Target, a nucleotidyl transferase domain-containing protein from Sutterella: MRAMLLCAGEGRRLRPLTQLYPKPLTTIGGVPLAVRQILALKRAGITEIVVNAAYGARILQAELGDGSRWGVHLVWSVEGHTAAEALETRGGIVRALPLLMAGSEDGAFIVAAGDIATDYDYAALAEQAQSLSASGDWAHLVMVANPTFHPQGDFRLVNGRIARRDAVGGEILTYASLAAFHPQLFAGLHADRAPLFPWMFEALDAGRVSGERLVGRWANVGTLEELARAEDLFAAAGAA

Starting design, a 79-residue minibinder: MSKEFSFKILEVMFKNYRYIIRKYESDDGKDYILKPFDDLLKYLLERAENEEQKKELKKRYEKRRQELLELFEEKKRER

The site included target residues from Pro16 to Pro32, a patch around target Glu63, and the target helix spanning Leu224 to Asp232. The binder's first helix made most of the contacts, and its second helix reached target Pro16, Leu20 and Glu225. All structures and binding effects described here were computed, not measured.

Each trial edited the baseline, meaning the best design up to that point. Residues belong to the binder unless identified as the target's.

## Trial 1: position 23

Tyrosine in place of Lys23 was predicted to disfavor complex formation. The lysine, late in the first helix, lay against target Glu63 and near the like charge of target Arg69. Tyrosine hydrogen-bonded to that glutamate and reached target Ile59, but losing a positive charge beside an acid may have outweighed these gains. The edit was dropped.

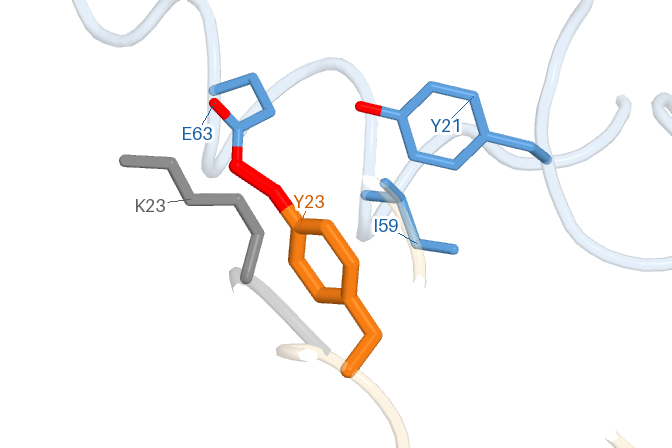
Tyrosine (orange) in place of Lys23 (gray), with target Tyr21, Ile59 and Glu63 (blue) and the old binder superimposed on the new pose. Only one of the repeated predictions is pictured each time, with dashes for its possible hydrogen bonds; the text counts only contacts that most of the models share.

## Trial 2: position 24

With glutamine in place of Tyr24, the binder was expected to bind more tightly. The loop tyrosine had rested on target Ile59, whereas glutamine made no lasting contact. Elsewhere, Lys8 gained packing against target Asp232. Glutamine may suit an exposed loop, but the contacts did not clearly explain the gain. The edit was carried forward.

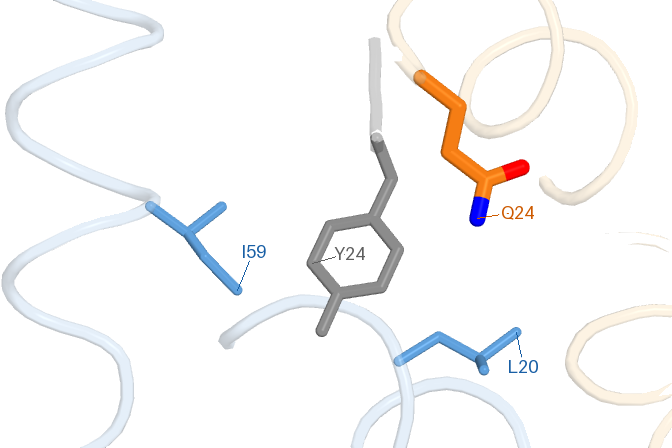
Glutamine in place of Tyr24, with target Leu20 and Ile59.

## Trial 3: positions 5, 9 and 32

With tyrosine in place of Phe5, lysine in place of Ile9 and glutamate in place of Tyr32, the modelled interface was far less stable. Phe5 had covered target Glu225, Ala228 and Arg229, and Ile9 had met target Leu224 and Glu225. In the second helix, Tyr32 had touched target Leu20 and hydrogen-bonded to the backbone of target Gln19.

The variant could not be placed reliably and was discarded. Charges at these packing positions may have been costly to bury, although no edit was tested alone.

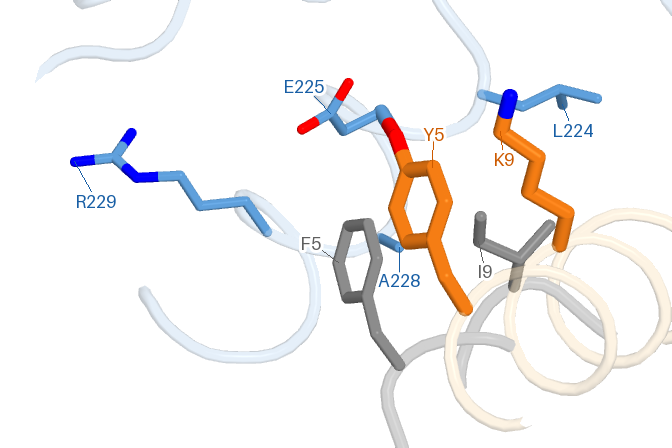
Tyrosine in place of Phe5 and lysine in place of Ile9, with target Leu224, Glu225, Ala228 and Arg229.

## Trial 4: position 17

When phenylalanine was introduced in place of Tyr17, predicted binding improved. Either ring lay against target Leu17 and Leu20 from the first helix, and Met13 now also reached target Pro16. Removing the hydroxyl probably spared a polar group an unfavorable setting among leucines. This variant became the baseline.

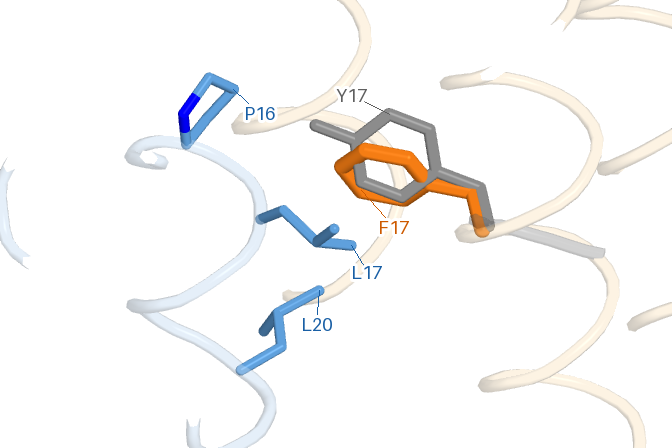
Phenylalanine in place of Tyr17, with target Pro16, Leu17 and Leu20.

## Trial 5: position 36

Carrying asparagine in place of Pro36, the binder surpassed the baseline in computed binding. Proline had touched target Leu20, while asparagine also reached target Pro16 and Gln19. Lys23 gained a salt bridge to target Glu63. Because proline lacks the backbone hydrogen that helices use for bonding, its removal from the second helix may have mattered more than the added contacts. The edit was kept.

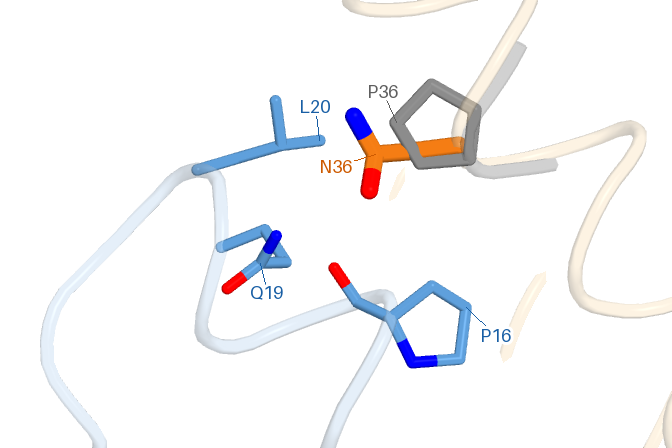
Asparagine in place of Pro36, with target Pro16, Gln19 and Leu20.

## Trial 6: position 36

Serine in place of Asn36 disfavored complex formation in the prediction. Serine retained target Pro16 but lost target Gln19 and Leu20. Phe17 and Tyr32 gained contacts nearby, while Met1 left target Glu225 and Tyr43 left target Leu224. A short polar side chain may have covered this patch poorly. Asparagine stayed.

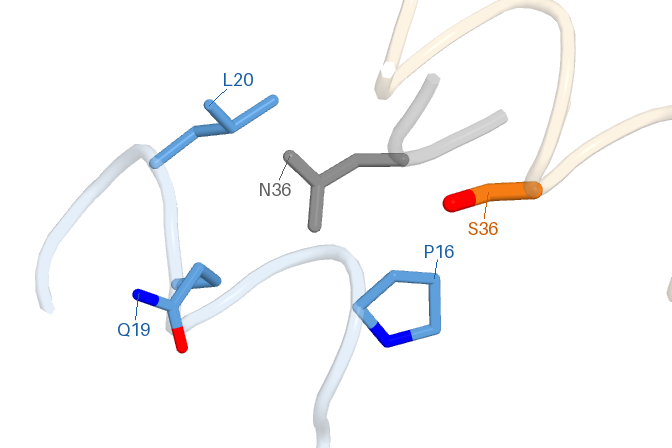
Serine in place of Asn36, with target Pro16, Gln19 and Leu20.

## Trial 7: position 12

With alanine in place of Val12, the binder was expected to bind about as tightly as the baseline. Valine, in the first helix, had contacted target Leu227, Ala228 and Glu231. Alanine kept only the leucine, suggesting that the extra bulk contributed little. The baseline was unchanged.

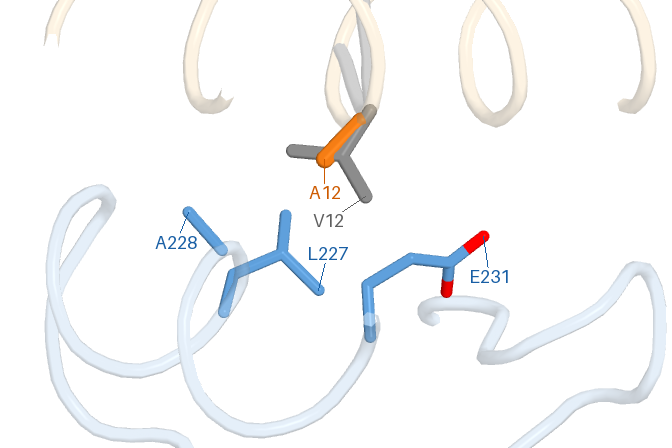
Alanine in place of Val12, with target Leu227, Ala228 and Glu231.

## Trial 8: positions 15, 23 and 36

With valine in place of Lys15, arginine in place of Lys23 and phenylalanine in place of Asn36, the predicted interface was much less stable. Valine gave up a salt bridge to target Glu231 and only grazed target Thr27 and Gly30. Arginine reproduced the contacts of Lys23.

Phenylalanine kept target Pro16 but exchanged target Gln19 and Leu20 for target Leu224, which Ile9 and Tyr43 no longer touched. The ring may have displaced those neighbors, but the effects of the edits could not be separated. None was kept.

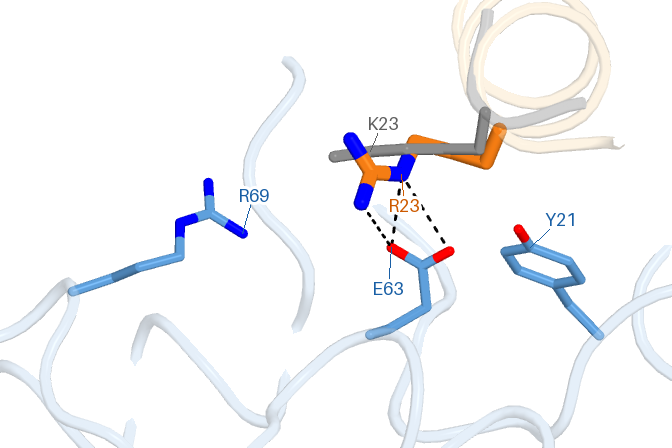
Arginine in place of Lys23, with target Tyr21, Glu63 and Arg69.

## Trial 9: position 8

When arginine was introduced in place of Lys8, computed binding held steady. Both side chains extended from the first helix to lie against target Asp232 and form a salt bridge, so either positive group appeared adequate. Lysine was retained.

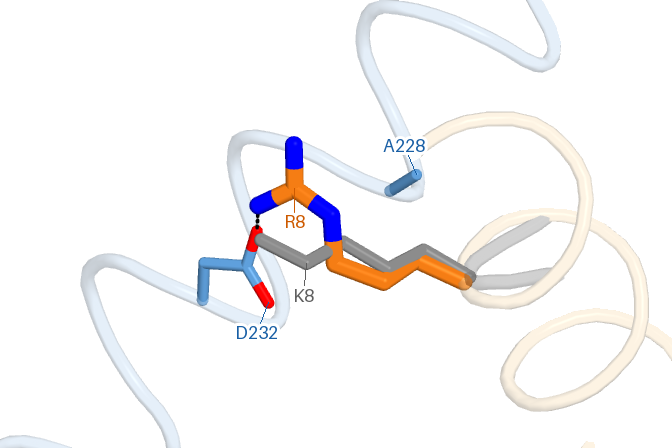
Arginine in place of Lys8, with target Ala228 and Asp232.

## Trial 10: position 19

Carrying phenylalanine in place of Tyr19, the binder was essentially unchanged in predicted binding. Both rings sat against target Tyr21, Thr27 and Pro32. The tyrosine's hydrogen bond to target Glu63 in the starting design was already absent from the baseline, consistent with a dispensable hydroxyl. Tyrosine stayed.

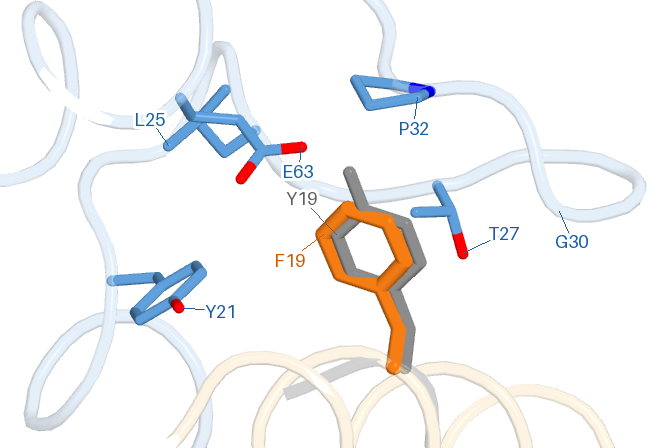
Phenylalanine in place of Tyr19, with target Tyr21, Leu25, Thr27, Gly30, Pro32 and Glu63.

## Trial 11: position 16

Valine in place of Asn16 was predicted to disfavor complex formation strongly. From the first helix, asparagine had nestled against target Leu17 and Thr27, hydrogen-bonding to the threonine's backbone and side chain. Valine's side chain cannot form such bonds, which may explain why no dependable bound arrangement emerged. The edit was discarded.

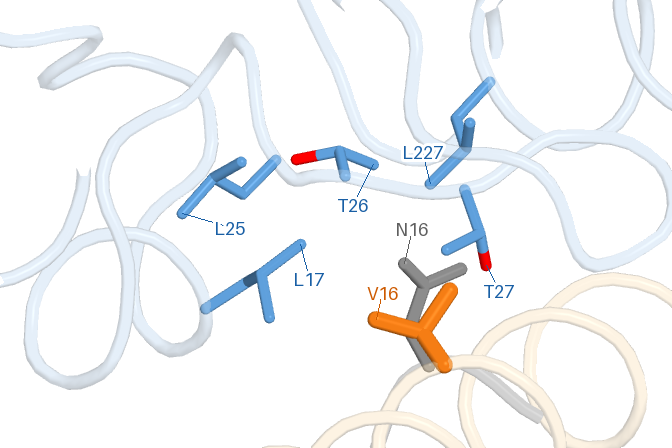
Valine in place of Asn16, with target Leu17, Leu25, Thr26, Thr27 and Leu227.

## Trial 12: position 16

With threonine in place of Asn16, the binder was expected to bind far less tightly. Its placement was again uncertain. Threonine is polar, but it is shorter than asparagine and branched like valine, so bonding to target Thr27 probably required the amide's reach and geometry. Asparagine remained.

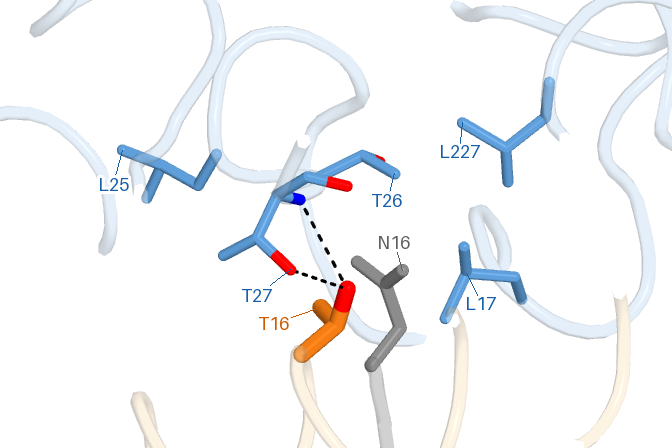
Threonine in place of Asn16, with target Leu17, Leu25, Thr26, Thr27 and Leu227.

## Trial 13: position 36

With leucine in place of Asn36, the modelled interface was about as stable as before. Leucine, similar in shape but nonpolar, also met target Pro16, Gln19 and Leu20. An amide therefore seemed unnecessary at this position. The baseline stood.

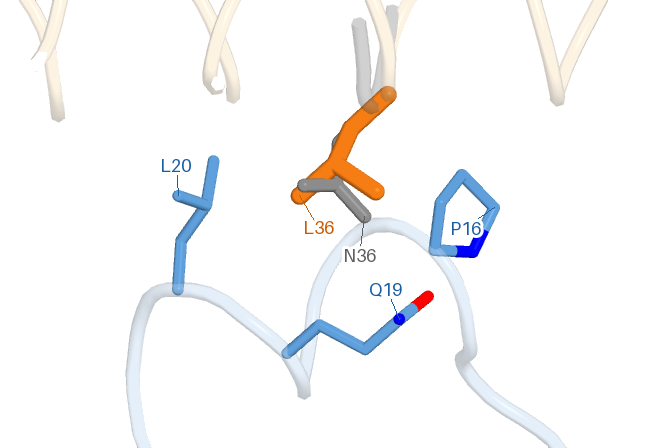
Leucine in place of Asn36, with target Pro16, Gln19 and Leu20.

## Trial 14: position 36

When alanine was introduced in place of Asn36, predicted binding stayed roughly level, and the edit was not adopted. Alanine touched only target Leu20, a contact shared by asparagine and leucine but lost by serine and phenylalanine. Proline had made it too, yet fared worse. The series suggested a preference for reaching target Leu20 without disrupting the binder's helix.

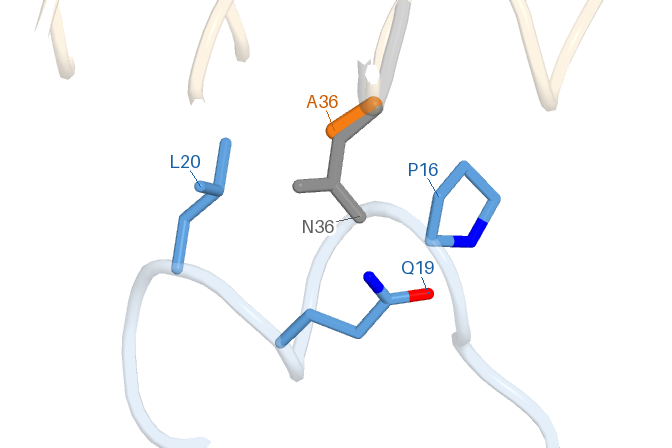
Alanine in place of Asn36, with target Pro16, Gln19 and Leu20.

## Trial 15: positions 9, 12 and 13

Carrying valine in place of Ile9, alanine in place of Val12 and alanine in place of Met13, the binder improved on the baseline in computed binding. Val9 kept target Leu224 and traded target Glu225 for target Ala228. Ala12 met target Leu227 and Ala228. Met13 had lain against target Pro16, Leu17 and Leu224, whereas Ala13 merely brushed the surface.

Target Glu225 gained packing from Tyr43 and a salt bridge from Arg47, while Lys15 lost its bridge to target Glu231. A slimmer first helix may have let the binder settle with its second helix better engaged. Ala12 alone had been neutral, and no single edit could be credited. All three were carried forward.

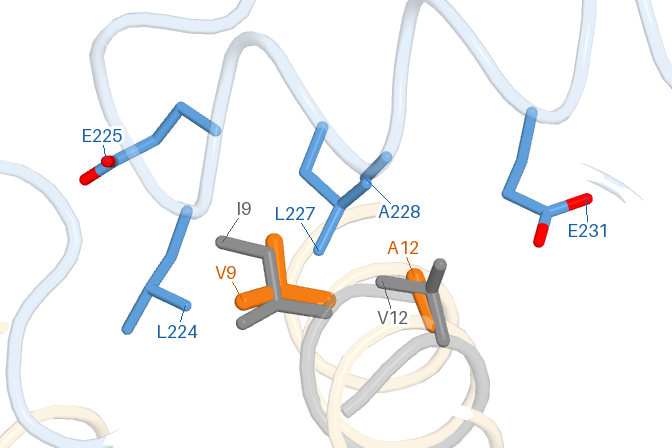
Alanine in place of Val12 and valine in place of Ile9, with target Leu224, Glu225, Leu227, Ala228 and Glu231.

## Trial 16: position 13

Glycine in place of Ala13 was predicted to leave complex formation largely unaffected. Alanine had skimmed target Leu17, Leu224 and Leu227, and glycine only the first of these, so there was apparently little packing to lose. Alanine was retained.

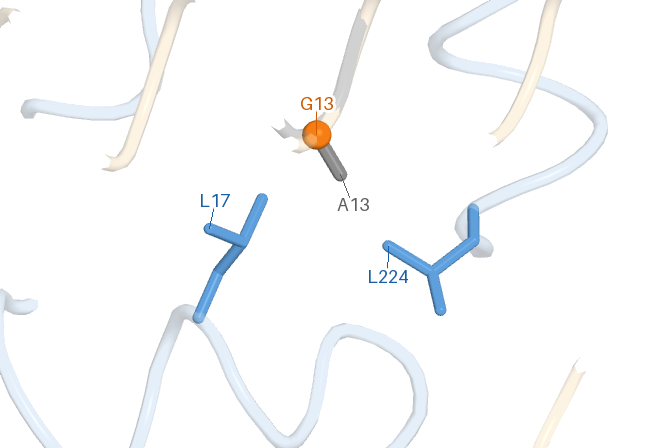
Glycine in place of Ala13, with target Leu17 and Leu224.

## The resulting design and the target's preferences

The best design overall came from trial 15: MSKEFSFKVLEAAFKNFRYIIRKQESDDGKDYILKNFDDLLKYLLERAENEEQKKELKKRYEKRRQELLELFEEKKRER

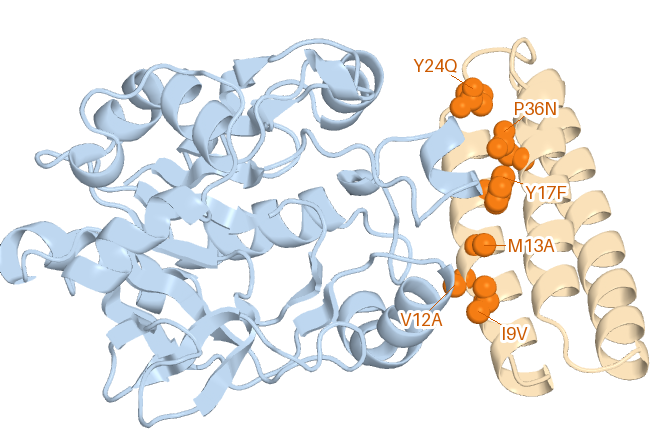
The whole final complex, with the target in pale blue, the binder in pale orange and side chains that differ from the start as orange spheres.

This design carried Val9, Ala12, Ala13, Phe17, Gln24 and Asn36. Its interface was modelled with confidence, and its predicted binding was far better than that of the starting design.

The predictions most clearly favored asparagine at position 16, hydrogen-bonded to target Thr27. Around it, they favored phenylalanine at 17 against target Leu17 and Leu20, and accepted either tyrosine or phenylalanine at 19. Facing the target helix that begins near target Leu224, they favored a combination of small nonpolar residues at 9, 12 and 13, alongside the retained Phe5. Ile20, Tyr32 and Ile33 surrounded target Leu20, where asparagine, leucine or alanine served comparably at 36.

Positive side chains met the target's acids: lysine or arginine at 8 paired with target Asp232, Lys23 with target Glu63, and Arg47 with target Glu225, which also hydrogen-bonded to Tyr43. In the loop, glutamine was preferred to tyrosine at 24.

The predictions argued against valine or threonine at 16, tyrosine at 23, and proline or serine at 36. Charges at 9 and 32, tyrosine at 5, valine at 15 and phenylalanine at 36 were also suspect, although each was tested only in combination.